Minibinder Mutations Against a Knr4/Smi1-like Domain-Containing Protein

The target is the Knr4/Smi1-like domain-containing protein from Bacillaceae, in a form that may be one domain of the full protein.

Target sequence: MENIIFNMAKSFIERAEILSKATLGRTATDEEIKLLKQKFDSKLPDWYYFLISELPLIHMEIGWQDEDKEVQYIEILTPKDMIDESYNAYPGIPILNKGYICIGIDPSGSGDPYFINFNNPEYPVFQIYHDSGDQPEEILSRGREKVTDSLRELFENGIILE

Starting binder sequence: MSELEEALYSLRHQLKRAMGFIKEGFKENAKFHLNKAAEALGDIDPELGEIFKELLAEGAGNEEVYKELKKVYEEKAEEARRNQ

Co-folded model of the target and the binder:
Amino acid sequence: MENIIFNMAKSFIERAEILSKATLGRTATDEEIKLLKQKFDSKLPDWYYFLISELPLIHMEIGWQDEDKEVQYIEILTPKDMIDESYNAYPGIPILNKGYICIGIDPSGSGDPYFINFNNPEYPVFQIYHDSGDQPEEILSRGREKVTDSLRELFENGIILE
Amino acid sequence: MSELEEALYSLRHQLKRAMGFIKEGFKENAKFHLNKAAEALGDIDPELGEIFKELLAEGAGNEEVYKELKKVYEEKAEEARRNQ
């Protein structure tokens, strides 16, 4: 099943390469993977490490369409920034033990971060508002917007920034 | 992607997060991200990074530090683009 997420991400990258004007990101280095494994341990599945080590997703901007049909973008974070946003910053700190790990940021506006719930086997993607406070129940009820029901869907329907 | 480009990405990221908190009046959260921005700047220019860390530790206002860090970011980013 994790092969489907990888295949959709690979397809997204291939679509971007065809356009030639799109800016690709980069793969994670071996040192970055080591750092993530050391910090996140079992909180991140092995397929996520494989995903960012094989595909140039870091810094890539993935477009998604909100309820108003406007395109918003997720910029994929480096491992260092993933760690900082998940362990050391808000709103990541209070929801880390709920399985939420920060994987991206809005490259425009106030930089509201994007999270995956890794405790859900569909790996749904959320934007979580920077000003949602410090109470996990409040953050997860009022302070978030679902981007996609699954990470697979994010890549499958991903819009390329030209 | 070079170490310079990576540091610039991190610097921009932390400045965006700091500004989000500045706008909402969350002073401690903003200061945290300004310190992370100064740290990222230190990967490019260690002496300047330390200057900003010291300003924050001495109680310089978050908005003033943000403005100066953003100016430095813009200068360094422009230099990086020209040298590509």
């Amino acid at each position: 099943m994790e092969n489907i997420i990888f295949n959709m991400a690979k397809s997204f990258i291939e679509r971007a390469e065809i356009l030639s004007k799109a800016t690709l990101g980069r793969t994670a280095t071996d040192e970055e993977i080591k750092l993530l494994k050391q910090k996140f341990d079992s909180k991140l599945p092995d397929w996520y490490y494989f995903l960012i080590s094989e595909l140039p997703l870091i810094h890539m901007e993935i477009g998604w369409q909100d309820e108003d049909k406007e395109v918003q973008y997720i910029e994929i974070l480096t491992p260092k920034d993933m760690i900082d946003e998940s362990y050391n910053a808000y709103p990541g700190i209070p929801i880390l033990n709920k399985g939420y790990i920060c994987i991206g940021i809005d490259p425009s506006g106030s930089g509201d971060p994007y999270f995956i719930n890794f405790n859900n086997p569909e790996y749904p993607v959320f934007q979580i508002y920077h000003d949602s406070g410090d109470q996990p129940e409040e953050i997860l009820s009022r302070g978030r917007e679902k981007v996609t029901d699954s990470l697979r869907e994010l890549f499958e329907n991903g819009i390329i920034l030209e | 992607m070079s170490e310079l480009e990576e540091a610039l990405y991190s610097l921009r990221h932390q400045l965006k997060r700091a500004m989000g908190f500045i706008k909402e009046g969350f002073k401690e959260n903003a200061k945290f991200h300004l310190n992370k921005a100064a740290e990222a700047l230190g990967d490019i220019d260690p002496e300047l990074g330390e200057i900003f860390k010291e300003l924050l530790a001495e109680g310089a206002g978050n908005e003033e530090v943000y403005k100066e860090l953003k100016k430095v970011y813009e200068e360094k980013a422009e230099e990086a683009r020209r040298n590509q």

Every structure and every outcome below is computed; no laboratory affinity measurement backs them, so read each verdict on binding as a prediction.

Trial 1. The starting design is the first running best. What happens when the binder's His33, on helix 2, is changed: His33 to Tyr?

Result: The mutation is predicted to impair binding severely, and the starting design stays the running best. His33 makes only weak contact with the target's Glu85 and Ala89. With Tyr33 the model no longer settles on a reliable placement, so there are no new contacts to read. Tyrosine is larger than histidine and may be hard to fit here, but so slight a contact does not really explain so large a loss.

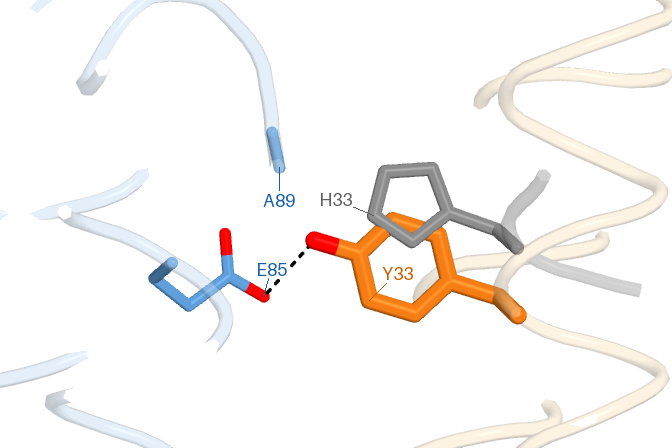
Close-up of His33 to Tyr, with the old side chain in gray, the new one in orange and the target's Glu85 and Ala89 in blue. Dashes in these pictures mark polar contacts in a single prediction; a bond that most other predictions lack is treated as absent in the text.

Trial 2. What if two binder positions change together, Lys16 to Asn on helix 1 and His33 to Arg on helix 2?

Result: The pair scores far below the running best, which is unchanged. Lys16 hydrogen-bonds to the backbone of the target's Pro107 and rests against that residue, while His33 lightly meets Glu85 and Ala89. The double mutant has no dependable modelled pose. Asparagine is shorter than lysine and may not reach Pro107, but the trial cannot say which mutation does the harm.

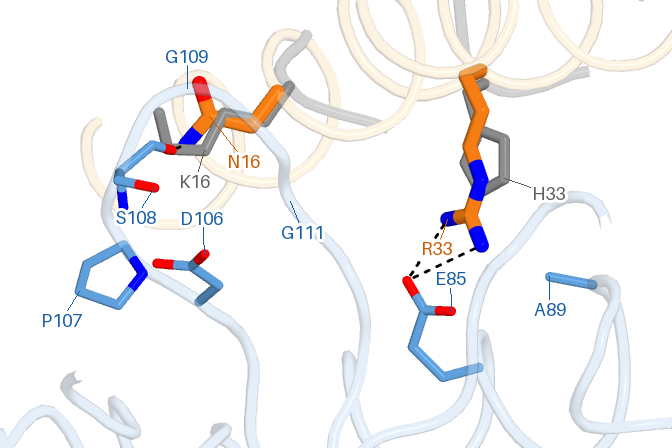
Close-up of Lys16 to Asn and His33 to Arg, with target residues including Glu85, Ala89, Pro107 and Gly109.

Trial 3. The binder's Glu6 lies on helix 1. How does Glu6 to Gln fare?

Result: This mutation is predicted to be strongly deleterious, and the running best stands. Glu6 forms a salt bridge with the target's Arg26 and a hydrogen bond to His59, touching both residues closely. The Gln6 variant yields no trustworthy pose. Glutamine is nearly the same size but carries no charge, so the likely loss is the ionic attraction to Arg26.

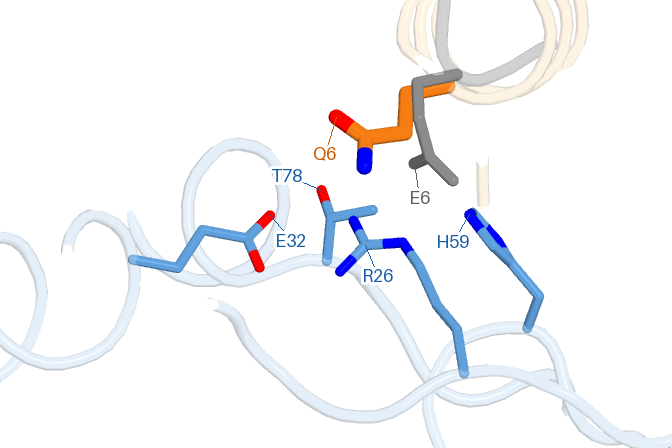
Close-up of Glu6 to Gln, the variant laid onto the earlier design's pose, with the target's Arg26, Glu32, His59 and Thr78.

Trial 4. In the loop after helix 1 sits the binder's Phe26. What does Phe26 to Val do?

Result: It is predicted to be neutral, so the mutation is not carried forward. Phe26 lies against the target's Asp131; the smaller Val26 holds no lasting contact, and a hydrogen bond from the binder's Ser10 to the target's Asp81 also disappears. A nonpolar ring beside an acid probably contributes little, which would fit the unchanged score.

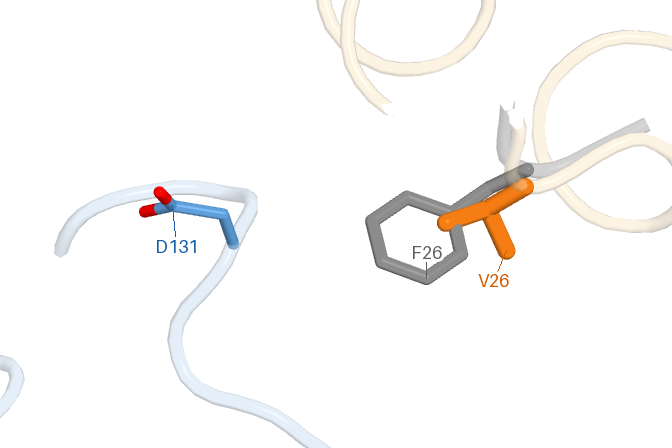
Close-up of Phe26 to Val beside the target's Asp131.

Trial 5. What is the effect of Val72 to Ile, on helix 4 of the binder?

Result: The mutation is predicted to improve binding, and the Ile72 design becomes the running best. Neither side chain holds a steady contact with the target. Elsewhere, the binder's Lys36 now also rests against the target's Asp84, while Ser10 loses its hydrogen bond to Asp81. These small shifts do not explain the gain. Isoleucine is slightly larger than valine, so better packing within the binder is possible, but that is only a guess.

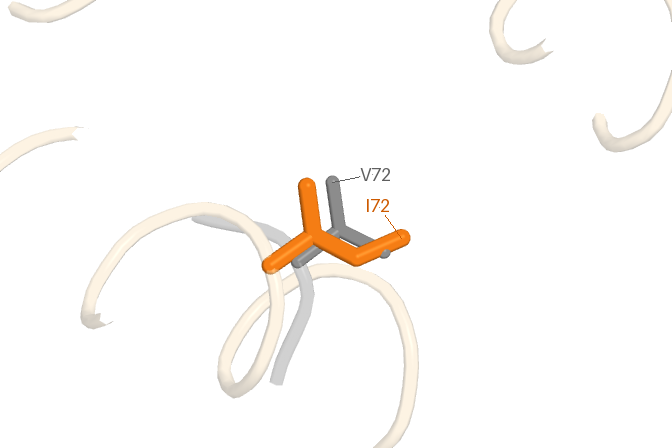
Close-up of Val72 to Ile, where no target residue is close enough to be drawn.

Trial 6. Does the hydroxyl of the binder's Tyr9, on helix 1, matter? The mutation is Tyr9 to Phe.

Result: Binding is predicted to be about the same, and the running best keeps Tyr9. Both side chains lie against the target's His59. The aromatic ring is common to the two, which suggests that the ring, more than the hydroxyl, is what counts here.

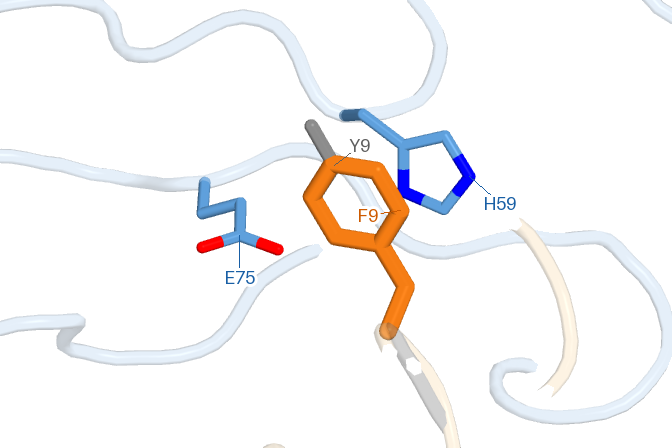
Close-up of Tyr9 to Phe, with the target's His59 and Glu75.

Trial 7. What if the binder takes Tyr9 to Asn on helix 1 along with Asn29 to His on helix 2?

Result: The double mutant scores far below the running best and is set aside. Asn9 still touches the target's His59, and His29 improves on a faint contact by resting against Tyr90. Lys36, however, no longer lies against Asp84. Asparagine is small and polar and cannot replace an aromatic ring, a plausible source of the loss, though the two mutations were not separated.

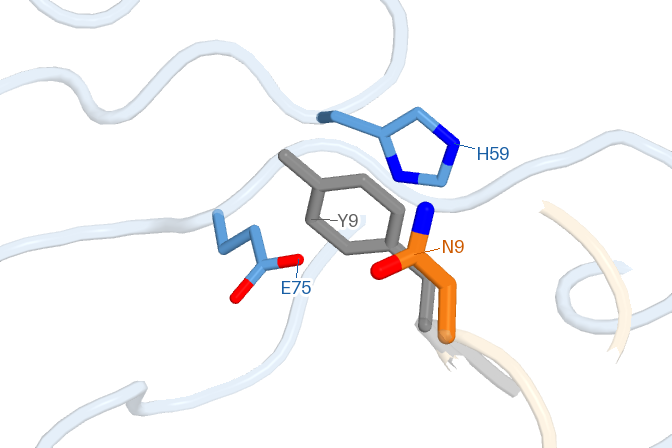
Close-up of Tyr9 to Asn, with the target's His59 and Glu75.

Trial 8. Three mutations on the binder's helix 1 are made at once: Tyr9 to Phe, Lys16 to Glu and Met19 to Leu. How does the trio score?

Result: It scores far above the running best and replaces it. Phe9 stays on the target's His59 and adds contact with Glu75. Glu16 gives up lysine's hydrogen bond to the backbone of Pro107, keeping only its contact with Gly109. Residue 19 has no steady target contact before or after. Since Tyr9 to Phe is neutral alone, the gain seems to need at least one of the other two, but the contacts do not show why.

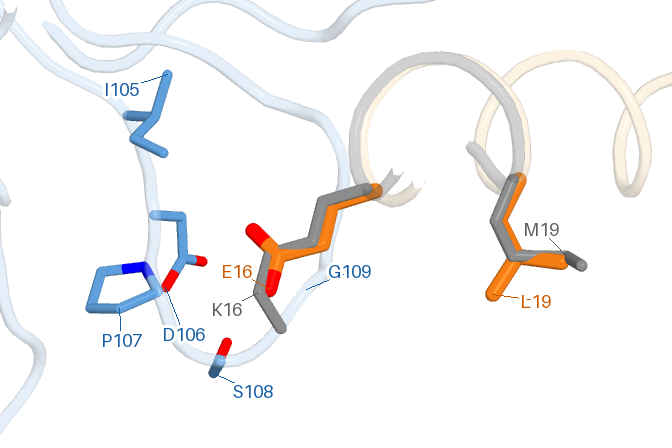
Close-up of Lys16 to Glu and Met19 to Leu, with target residues including Ile105, Pro107 and Gly109.

Trial 9. Can a positive charge serve in the loop after helix 1? The binder mutation is Phe26 to Lys.

Result: It is predicted to be neutral, and Phe26 stays in the running best. Phe26 rests against the target's Asp131, whereas Lys26 forms no steady contact. Opposite charges could attract, but the model shows no salt bridge to Asp131, so any benefit from the charge is not evident.

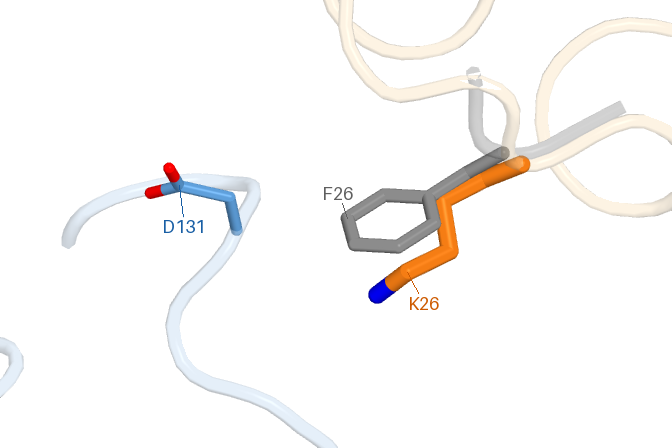
Close-up of Phe26 to Lys beside the target's Asp131.

Trial 10. What follows when two aromatic residues on the binder's helix 1 become aliphatic, Phe9 to Leu and Phe21 to Leu?

Result: The pair is predicted to impair binding, and the running best is kept. Leu9 still meets the target's His59 but loses Glu75. Leu21 loses Tyr90 and retains only a faint contact with His130, although the binder's Asn29 now rests on Tyr90. Leucine is nonpolar but lacks an aromatic ring, so the loss may reflect poorer contact with His59, Tyr90 and His130; the share of each mutation is unknown.

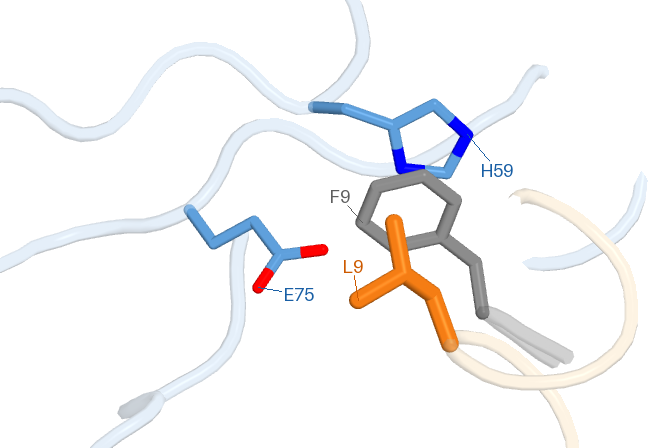
Close-up of Phe9 to Leu, with the target's His59 and Glu75.

Trial 11. How does the binder respond to two changes of charge, Gln14 to Glu on helix 1 and Glu39 to Lys on helix 2?

Result: Together they are predicted to be highly deleterious, and neither is carried forward. Gln14 only grazes the target's Asp81; Glu14 puts a negative charge near Asp81 and Glu85. Lys39 loses the salt bridge that Glu39 makes with Lys80, and the binder's Lys36 now sits near Lys80 as well. Repulsion between like charges is the likely problem, from either mutation or both.

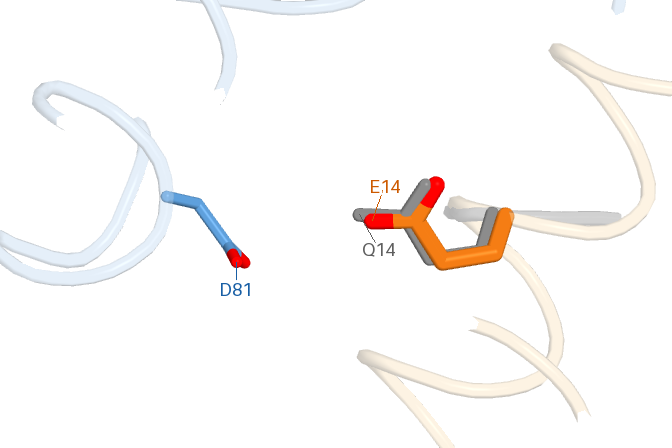
Close-up of Gln14 to Glu beside the target's Asp81.

Trial 12. What does an added hydroxyl do at the binder's position 21, on helix 1, in Phe21 to Tyr?

Result: The variant scores level with the running best, which does not change. Phe21 rests against the target's Tyr90 and His130. Tyr21 keeps the contact with His130 and hydrogen-bonds to the backbone of both residues, but no longer lies against Tyr90. The new polar contacts may simply offset the lost one, with an aromatic ring present either way.

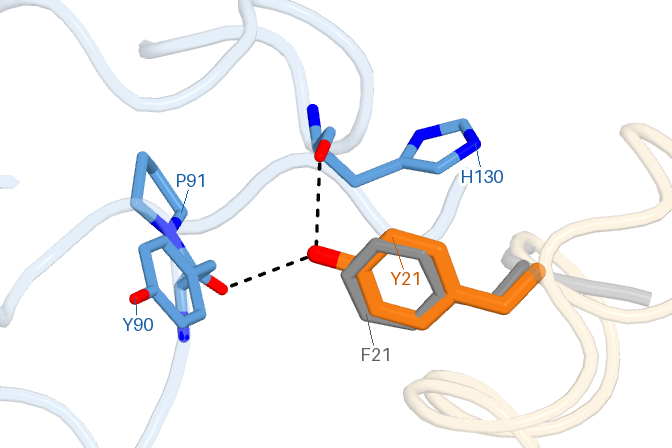
Close-up of Phe21 to Tyr, with the target's Tyr90, Pro91 and His130.

Trial 13. Two acidic residues on the binder's helix 1 become nonpolar: Glu16 to Leu and Glu24 to Val. What is the outcome?

Result: The pair is predicted to be beneficial and becomes the running best. Leu16 touches the target's Pro107 as well as Gly109, where Glu16 met only Gly109. Val24 stays against Asp131 without glutamate's like charge, though it gives up His130, and Phe9 loses its contact with Glu75. A nonpolar side chain suits Pro107, and removing a negative charge near Asp131 should ease repulsion, but the two effects are not separated.

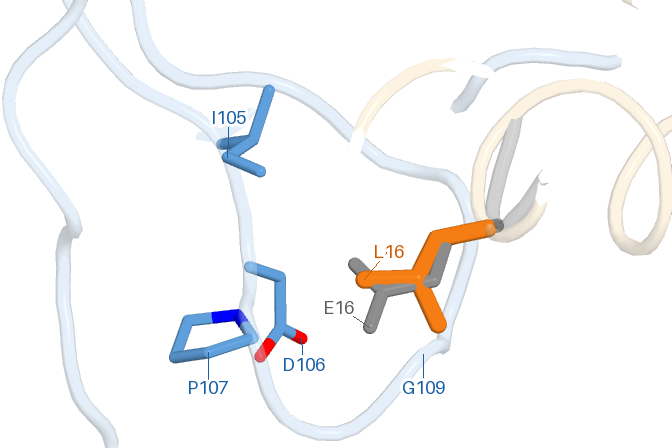
Close-up of Glu16 to Leu, with the target's Ile105, Asp106, Pro107 and Gly109.

Trial 14. What if three helix 1 residues of the binder change together: Phe9 to Tyr, Ser10 to Ala and Arg12 to Ile?

Result: The trio is predicted to be neutral overall, and the running best stays. Tyr9 keeps its place on the target's His59. Ala10 loses a faint contact with Asp81. Ile12 holds nothing steady, although Arg12 forms a salt bridge with Glu75 and both touches Pro107 and hydrogen-bonds to its backbone. Either Arg12's contacts are worth little in the prediction or another mutation compensates; the trial cannot tell.

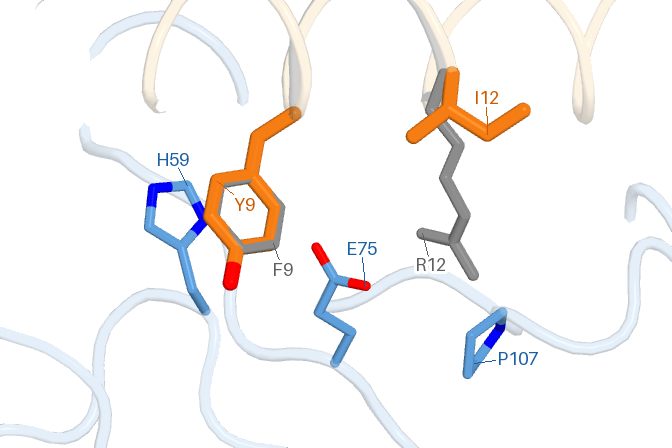
Close-up of Phe9 to Tyr and Arg12 to Ile, with the target's His59, Glu75 and Pro107.

Trial 15. What happens when the binder takes Glu6 to Asn and Arg12 to Gln on helix 1, plus Phe26 to Lys in the loop that follows?

Result: The triple mutant scores far below the running best and is dropped. The whole modelled pose shifts, and none of the three new residues holds a steady contact. Gone are Glu6's links to the target's Arg26 and His59, Arg12's to Glu75 and Pro107, and Phe26's to Asp131. Phe26 to Lys was neutral alone in an earlier background, so suspicion falls on the other two, perhaps chiefly on the lost charge at position 6.

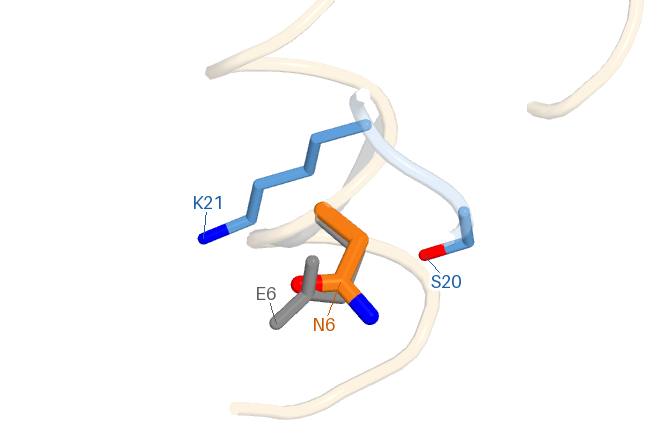
Close-up of Glu6 to Asn, with the old binder laid onto the new pose and the target's Ser20 and Lys21.

Trial 16. How does the binder fare with Glu6 to Leu and Phe21 to Glu on helix 1, and Glu39 to Asp on helix 2?

Result: The combination is predicted to impair binding severely, leaving the running best in place. No reliable pose emerges. Leu6 cannot form the salt bridge that Glu6 makes with the target's Arg26, and Glu21 swaps an aromatic ring for a charge where Phe21 meets Tyr90 and His130. Asp39 keeps the negative charge that pairs with Lys80, but is shorter. The first two changes look the more disruptive, though this is inference.

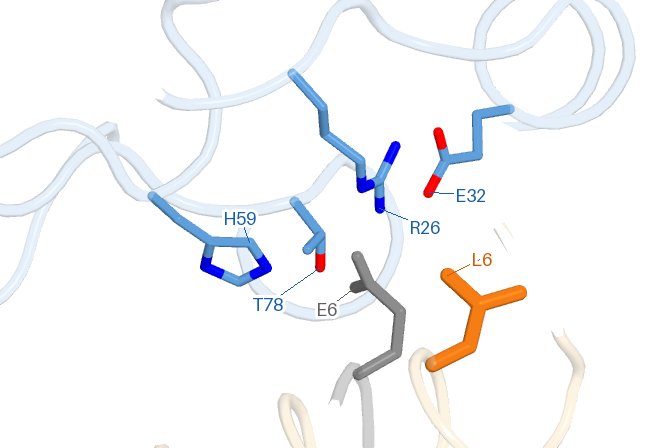
Close-up of Glu6 to Leu, with the target's Arg26, Glu32, His59 and Thr78.

Trial 17. Is the negative charge of the binder's Glu39, on helix 2, needed? The mutation is Glu39 to Met.

Result: Predicted binding hardly moves, so Glu39 is retained in the running best. Glu39 has a salt bridge with the target's Lys80, and Met39 has no steady contact. That single ionic pair therefore seems to add little. It also suggests that the harm in the earlier Gln14 to Glu and Glu39 to Lys pair came from more than losing this salt bridge.

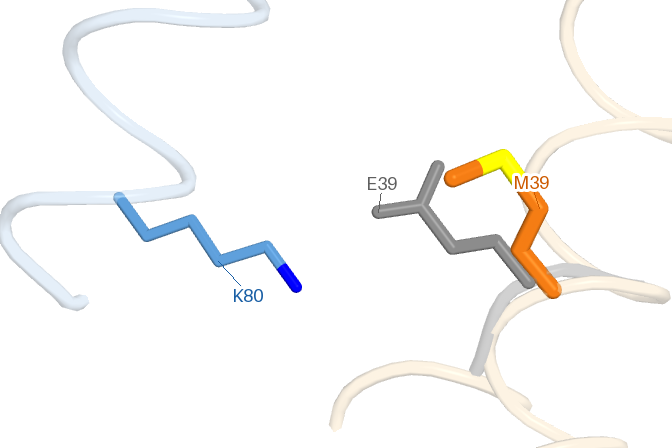
Close-up of Glu39 to Met beside the target's Lys80.

Which design is the overall best? It is the one from trial 13, predicted to bind far better than the starting design. It carries Tyr9 to Phe, Lys16 to Leu, Met19 to Leu, Glu24 to Val and Val72 to Ile.

Final binder sequence: MSELEEALFSLRHQLLRALGFIKVGFKENAKFHLNKAAEALGDIDPELGEIFKELLAEGAGNEEVYKELKKIYEEKAEEARRNQ

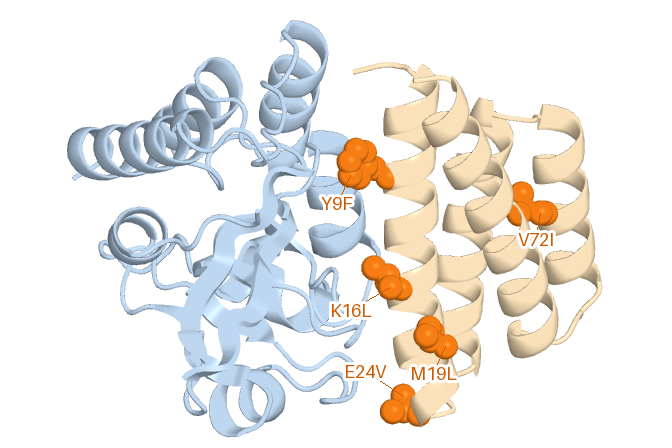
The whole final complex, with the target in pale blue, the binder in pale orange and the side chains that differ from the start as orange spheres.

What does this target want from a binder? The predictions favor a helix 1 that carries most of the interface. Position 6 should stay glutamate, facing the target's Arg26 and His59: glutamine alone is strongly deleterious, and asparagine and leucine fail in combinations. Position 9 favors an aromatic ring on His59, with Phe and Tyr about equal; sets containing Asn or Leu score lower. Position 21 likewise suits Phe or Tyr near Tyr90 and His130.

At position 16, beside Pro107 and Gly109, the designs with Glu and then Leu each advance, so lysine's hydrogen bond is not essential. Leucine's nonpolar contact fits this spot, although every change there came with others. Valine at position 24 avoids a like charge near Asp131, with the same reservation.

Some positions are tolerant. Phe26 can become Val or Lys, and Glu39 can become Met, with little predicted change. Arg12 to Ile is tolerated within a neutral trio. His33 is best left alone, since both sets that alter it do far worse, for reasons the contacts do not reveal. His13, Arg17 and Lys36 meet the target's acidic residues in the final model, but they were never mutated, so their importance is untested.

What should be avoided? Above all, losing the charge at position 6. It also seems wise not to add negative charge near Asp81 and Glu85 or positive charge near Lys80, though those two were tried only together. Finally, the gain from Val72 to Ile, away from the target, is a reminder that contacts alone do not account for every predicted improvement.